Q: The target is the YjeF C-terminal domain-containing protein from Paraphotobacterium marinum.

Target sequence: MDTIVIGPGLGRNSWGTNVWNEVKKSKIKKVIDADALYFLSKENMTKEDCILTPHLMEASRLLNIPKIDIQHSPIESLKKLTKKYNAKVVLKGAGSLLADSKENIYCTGLSEPAMASAGFGDVLSGITGGLISQGMDADDALKLAVYLHVFISKKIVKESNKRVLLASDLLVELQRNIF

Starting minibinder: MEELIDLGIKVKDVSFASLRRVQDLAEDYIKRQKEGGRYRFRVKFAKYEVEVRARVTKLSDDDFFIDELFIFFPN

Structure prediction before any mutation:
């Protein structure tokens, strides 16, 4: 099963726009994150058989509602996102909220304060894409990816006493624990 | 058979703030059991009866690491 991860490192210039326009035409399953979510917010389309991984500001843009309303009603916001795009959604906040293809909604773990570093969110979309490309069902891959993202982050913080995690730290721990 | 546990959560709505609170209370409850392993229990949380699933590694008699924590919303 083929999967495209788009958004991290994409940019919003002409190159990023051209890549988005080509990728959006593909029927290959997609994990849509970061700047690809910015491009998606400007479209009038659903993304069936796709996974969206917005954080609060990205979700605000996708729904055209204030970030504060999402913070106060994240379950309803998650349902609105899945309905608007006909997609699986991870809403990233003080804990990640997921909606799977069976309309199950669950929250996984705590965000660690150290997870605020730049690029850290890109690892989630990469893990998700990697698991699906290895043949895992998309609902299972998303659930496992979110779990690993939080679990590995908590393990690194506990073992290293780091206050800030880098994306490279997480990738090293993933290689030790999964790959 | 998932036992219903009263964590004392007194919120009307689910927000990111109340999600953080229910997770903290669930962790405190789990650590008070003083046992490693897997946990499954139900909690009243706003208008939902959620299921908490966790995995815990016992590091010492007073040190527990929660490896996994999921809160499942019904329907």
């Amino acid at each position: 099963m083929d999967t495209i991860v788009i958004g991290p490192g994409l940019g919003r210039n002409s190159w990023g726009t051209n890549v988005w326009n080509e990728v959006k035409k593909s029927k290959i399953k997609k994990v849509i994150d970061a700047d690809a979510l910015y491009f998606l917010s400007k479209e009038n389309m659903t993304k069936e058989d796709c996974i969206l991984t917005p954080h609060l500001m990205e979700a605000s843009r996708l729904l055209n509602i204030p970030k504060i309303d999402i913070q106060h009603s994240p379950i309803e916001s998650l349902k609105k996102l899945t309905k608007k795009y006909n997609a699986k959604v991870v809403l990233k906040g003080a804990g990640s909220l997921l909606a799977d293809s069976k309309e199950n909604i669950y929250c996984t773990g705590l965000s660690e304060p150290a997870m605020a570093s730049a690029g850290f969110g890109d690892v989630l979309s990469g893990i998700t894409g990697g698991l699906i490309s290895q043949g895992m069902d998309a609902d299972d891959a998303l659930k496992l990816a979110v779990y690993l993202h939080v679990f590995i982050s908590k393990k690194i913080v506990k073992e290293s006493n780091k206050r800030v995690l880098l994306a490279s730290d997480l990738l090293v721990e993933l290689q030790r624990n999964i790959f | 058979m998932e036992e219903l546990i009263d964590l004392g959560i007194k919120v009307k709505d689910v927000s990111f703030a109340s999600l953080r609170r229910v997770q903290d209370l669930a962790e405190d409850y789990i650590k008070r059991q003083k046992e490693g392993g897997r946990y499954r229990f139900r909690v009243k949380f706003a208008k939902y009866e959620v299921e908490v699933r966790a995995r815990v590694t016992k590091l010492s008699d007073d040190d527990f690491f929660i490896d996994e924590l999921f809160i499942f919303f019904p329907n």

A: All structures, and each swap's effect on binding, are computed rather than measured.

Q: In the binder's first helix, E27 forms a salt bridge with target K154. What does E27→V do?

A: Predicted affinity falls sharply from that of the starting design, our template, and no reliable pose emerges. Valine cannot pair with lysine's positive charge, which may explain the loss.

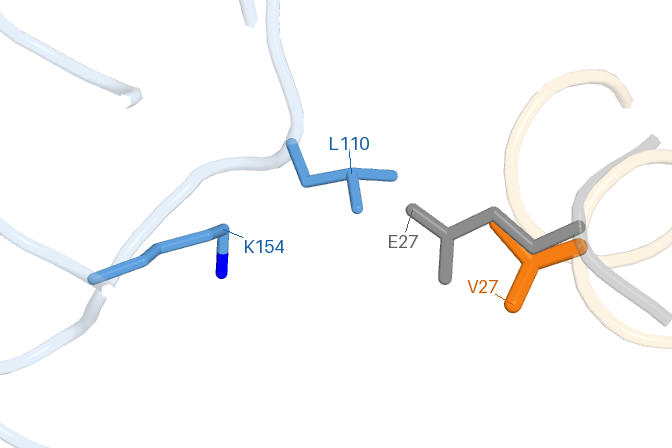
E27→V near target L110 and K154, with the old side chain gray, the new one orange and target residues blue. Throughout, dashed lines are the polar contacts of just the one model drawn; only those that persist from model to model count as bonds in the text.

Q: Binder loop residue D67 touches target F151 and hydrogen-bonds through its backbone to target Y147. What about D67→Y?

A: The design scores far below the template, and its placement is uncertain. Perhaps this loop cannot accommodate a bulky ring here.

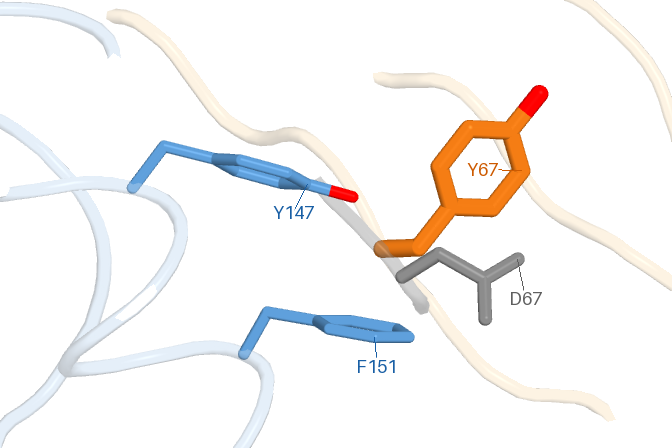
D67→Y, laid onto the earlier pose, beside target Y147 and F151.

Q: F16, in the binder's first helix, nestles among target L56, Q71, P74, L91, G93, A94 and L97, and bonds to Q71 backbone to backbone. How does F16→H fare?

A: Predicted affinity is about unchanged, and the template stays. The binder shifts: histidine meets target A94, S111 and P113 and hydrogen-bonds to S111, possibly offsetting the lost packing.

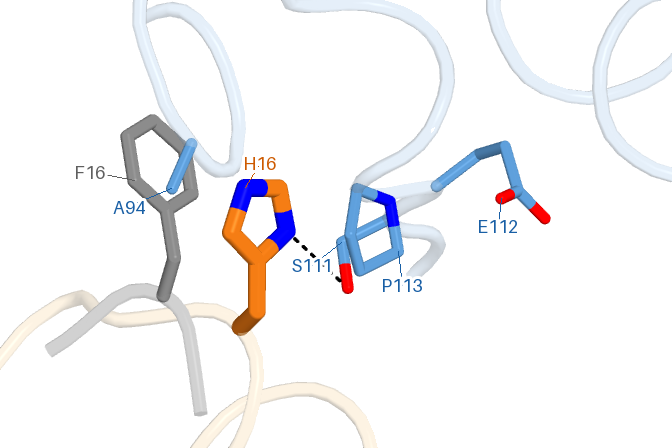
F16→H, with the old binder laid onto the new pose, near target A94, S111 and P113.

Q: Binder loop residue K47 only grazes target E76. And with K47→R?

A: It scores level with the template and is not kept. Arginine makes a salt bridge with E76, but that pairing apparently adds little.

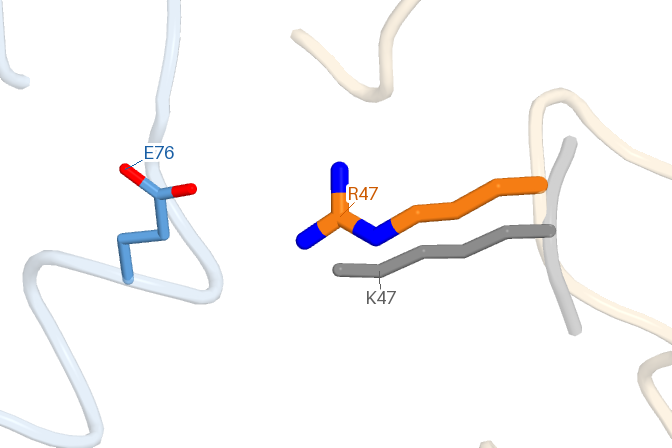
K47→R beside target E76.

Q: Back at the binder's salt bridge to target K154, what does E27→W do?

A: The modelled interaction gets weaker, with no dependable pose. Both a small and a large hydrophobic residue lose ground here, suggesting that the negative charge matters.

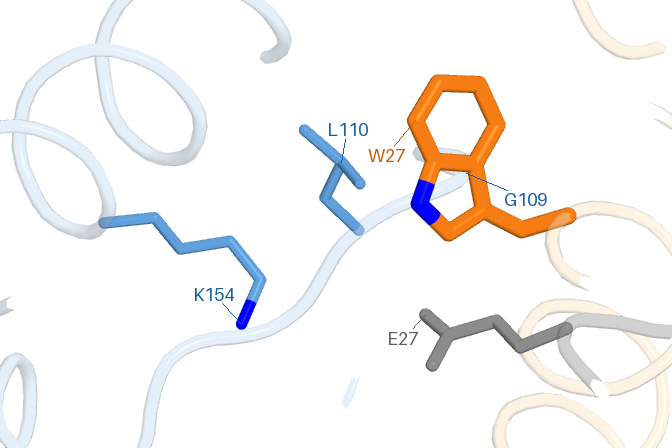
E27→W near target G109, L110 and K154.

Q: What about F16→Q, replacing the binder's ring in the pocket around target P74 and L91?

A: Predicted affinity decreases greatly, and the binder cannot be placed with confidence. Since histidine is tolerated, a flat ring may supply packing that flexible, polar glutamine cannot.

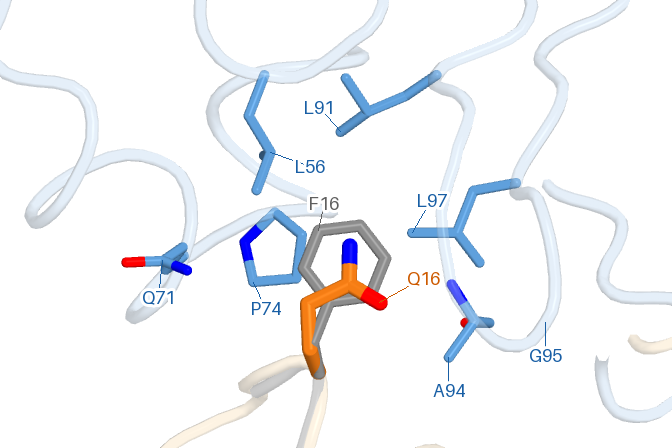
F16→Q among target L56, Q71, P74, L91 and L97.

Q: Binder E68, in the loop before the fourth strand, rests against target Y147. What follows from E68→P?

A: Predicted affinity rises sharply, and this becomes the template. Proline touches target Y147, V150, F151 and K154. Nearby, binder I66 gains a backbone hydrogen bond to K154, and binder D67 now bonds to Y147 through its side chain. Proline probably suits this largely hydrophobic patch better than a charge, and may stiffen the loop.

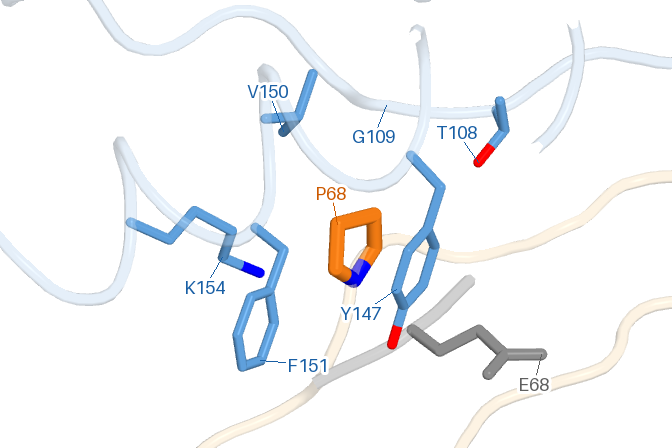
E68→P beside target Y147, V150, F151 and K154.

Q: D63, on the binder's third strand, has a salt bridge to target K158. How does D63→T compare?

A: It scores below the template. Threonine hardly reaches K158, and binder P68 loses contact with target K154. The missing charge pair is the likely cost.

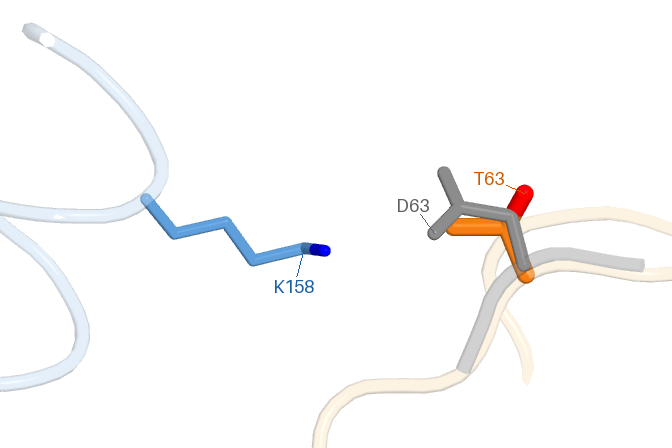
D63→T beside target K158.

Q: R20, in the binder's first helix, leans on target L110. What happens with R20→N?

A: The modelled interaction holds steady, and the swap is left behind. Asparagine just brushes target A94, L110 and S111, so arginine's contact seems dispensable.

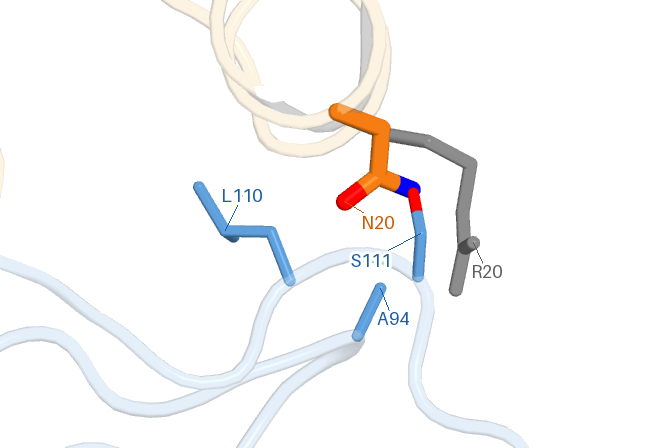
R20→N near target A94, L110 and S111.

Q: The backbone of binder loop residue L69 hydrogen-bonds to target T108. And L69→V?

A: Predicted affinity hardly moves, so leucine stays. Valine touches target Y147, and backbone bonds form to target G109 and C107, but binder P68 leaves its hydrophobic patch. The gains and losses may cancel.

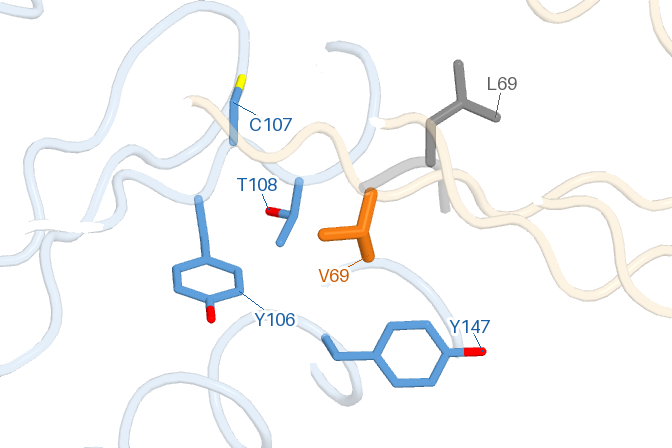
L69→V near target C107, T108 and Y147.

Q: F72, on the binder's fourth strand, lies against target Y106. What does F72→W give?

A: The design scores about the same and is not adopted. Tryptophan also lies against Y106, its larger ring apparently offering nothing extra.

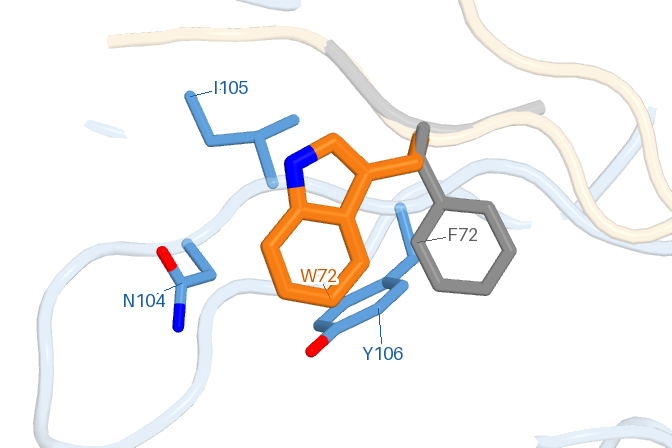
F72→W near target N104, I105 and Y106.

Q: And F72→I, at that same contact with target Y106?

A: The modelled interaction gets stronger, and I72 joins P68 in the template. Isoleucine keeps the Y106 contact, while binder N75 now touches target E103 and hydrogen-bonds to target K102 and N104, although contacts with target L97 and K154 thin out. Unlike either aromatic residue, isoleucine branches next to the backbone, which favors strands and may help seat the binder's end.

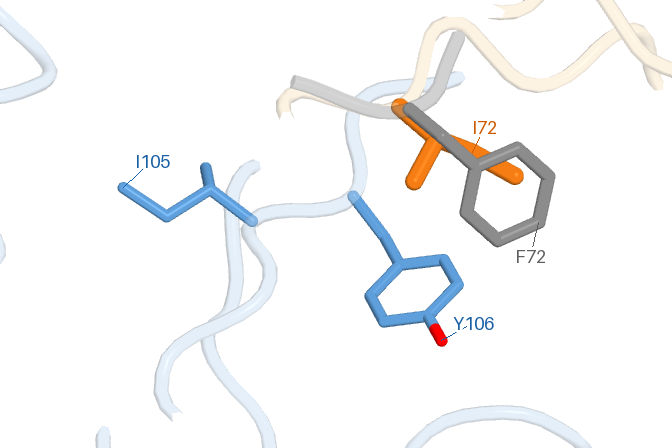
F72→I beside target I105 and Y106.

Q: Returning to binder R20 against target L110, what about R20→V?

A: Predicted affinity increases, and this swap is carried forward too. Valine contacts target L110 and S111, and binder F16 regains target L97. A compact hydrophobic side chain probably fits here better than long, charged arginine or polar asparagine.

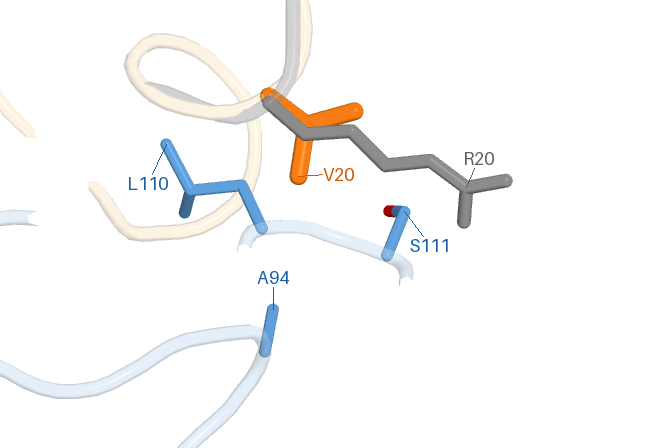
R20→V near target A94, L110 and S111.

Q: F70, on the binder's fourth strand, contacts target Y106, T108 and Y147. How does F70→L do?

A: It scores far below the template. Leucine retains only Y106, suggesting that it takes the broader ring to span the gap between the target's strand and helix.

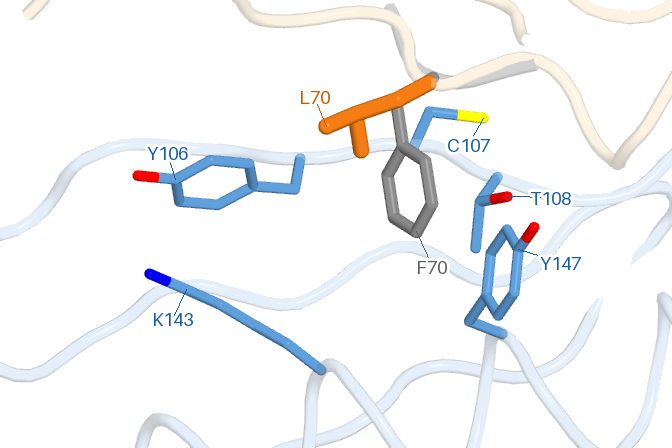
F70→L among target Y106, T108 and Y147.

Q: On the same strand, F73 touches target I75 and I105 and pairs with the backbone of I105. What comes of F73→Y?

A: The modelled interaction gets much weaker. Tyrosine touches target N104 instead, and binder P68 loses its patch. The added hydroxyl may be unwelcome beside the isoleucines, displacing the strand.

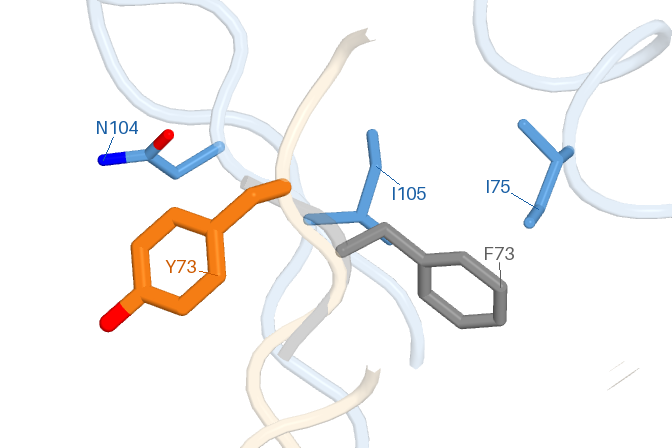
F73→Y near target I75, N104 and I105.

Q: What does D63→F do at the binder's salt bridge with target K158?

A: Predicted affinity falls steeply. Phenylalanine only skims K158, and binder F16 loses target L56, L91 and L97. As with threonine, losing the charge probably hurts, though the local contacts do not explain the change at F16.

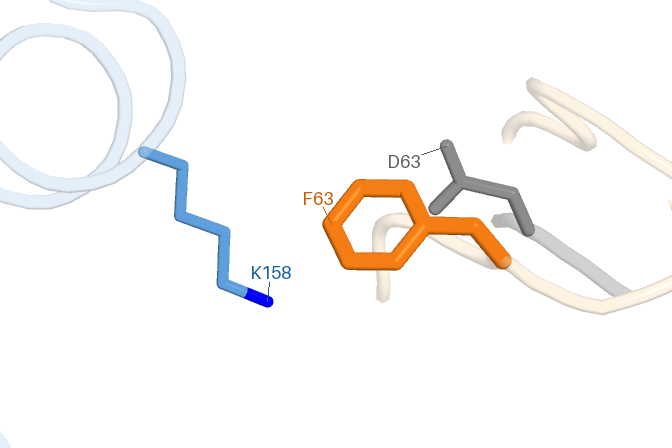
D63→F beside target K158.

Q: L19, in the binder's first helix, sits against target L97, C107 and L110. And L19→V?

A: Predicted affinity decreases. Valine keeps only C107, and binder Q23 loses its hydrogen bond to the L110 backbone. Valine seems too short to fill this space.

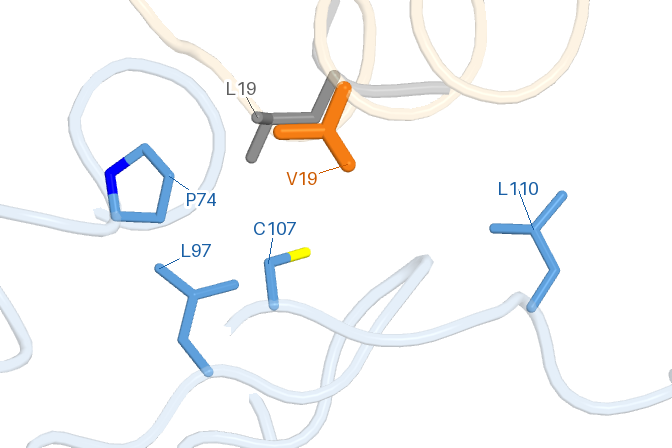
L19→V among target L97, C107 and L110.

Q: Binder S15, in the loop before that helix, touches target H72. What about S15→F?

A: This design scores far below the template. The ring meets target P74 and I75, while binder V14 loses I75 and binder F16 loses target L56 and its backbone bond to target Q71. The added bulk likely dislodges its neighbors.

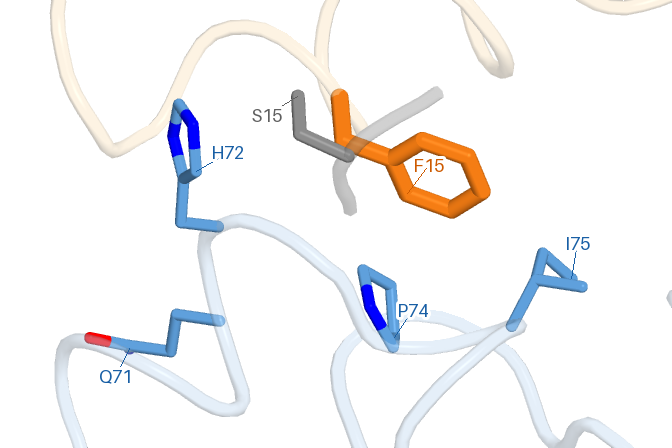
S15→F near target Q71, H72, P74 and I75.

Q: Which design is best overall?

A: The one combining E68→P, F72→I and R20→V. Its predicted affinity is far above the start's, and its interface is modelled with confidence.

Final sequence: MEELIDLGIKVKDVSFASLVRVQDLAEDYIKRQKEGGRYRFRVKFAKYEVEVRARVTKLSDDDFFIDPLFIIFPN

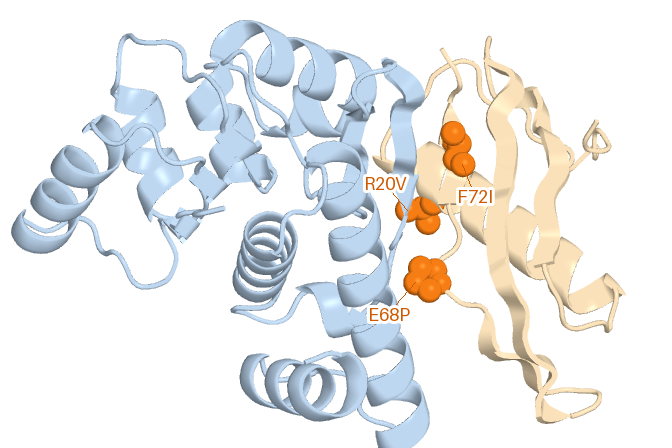
The final complex, with the target pale blue, the binder pale orange and the side chains changed from the start as orange spheres.

Q: What does this target want from a binder?

A: The predictions favor a strand whose backbone, at binder I71 and F73, pairs with target C107 and I105. Along it they prefer phenylalanine at 70 and 73 and isoleucine at 72, preceded by proline at 68 against target Y147, V150 and F151.

On the binder's helix, they favor a ring at 16, leucine's reach at 19 and a compact hydrophobic residue at 20. They also favor acidic residues at binder 63, facing target K158, and at 27, although the latter's salt bridge to target K154 is not among the final contacts.

They argue against removing those charges, putting glutamine at binder 16, shrinking 19 or 70, adding a hydroxyl at 73, or placing bulky rings at 15 or 67.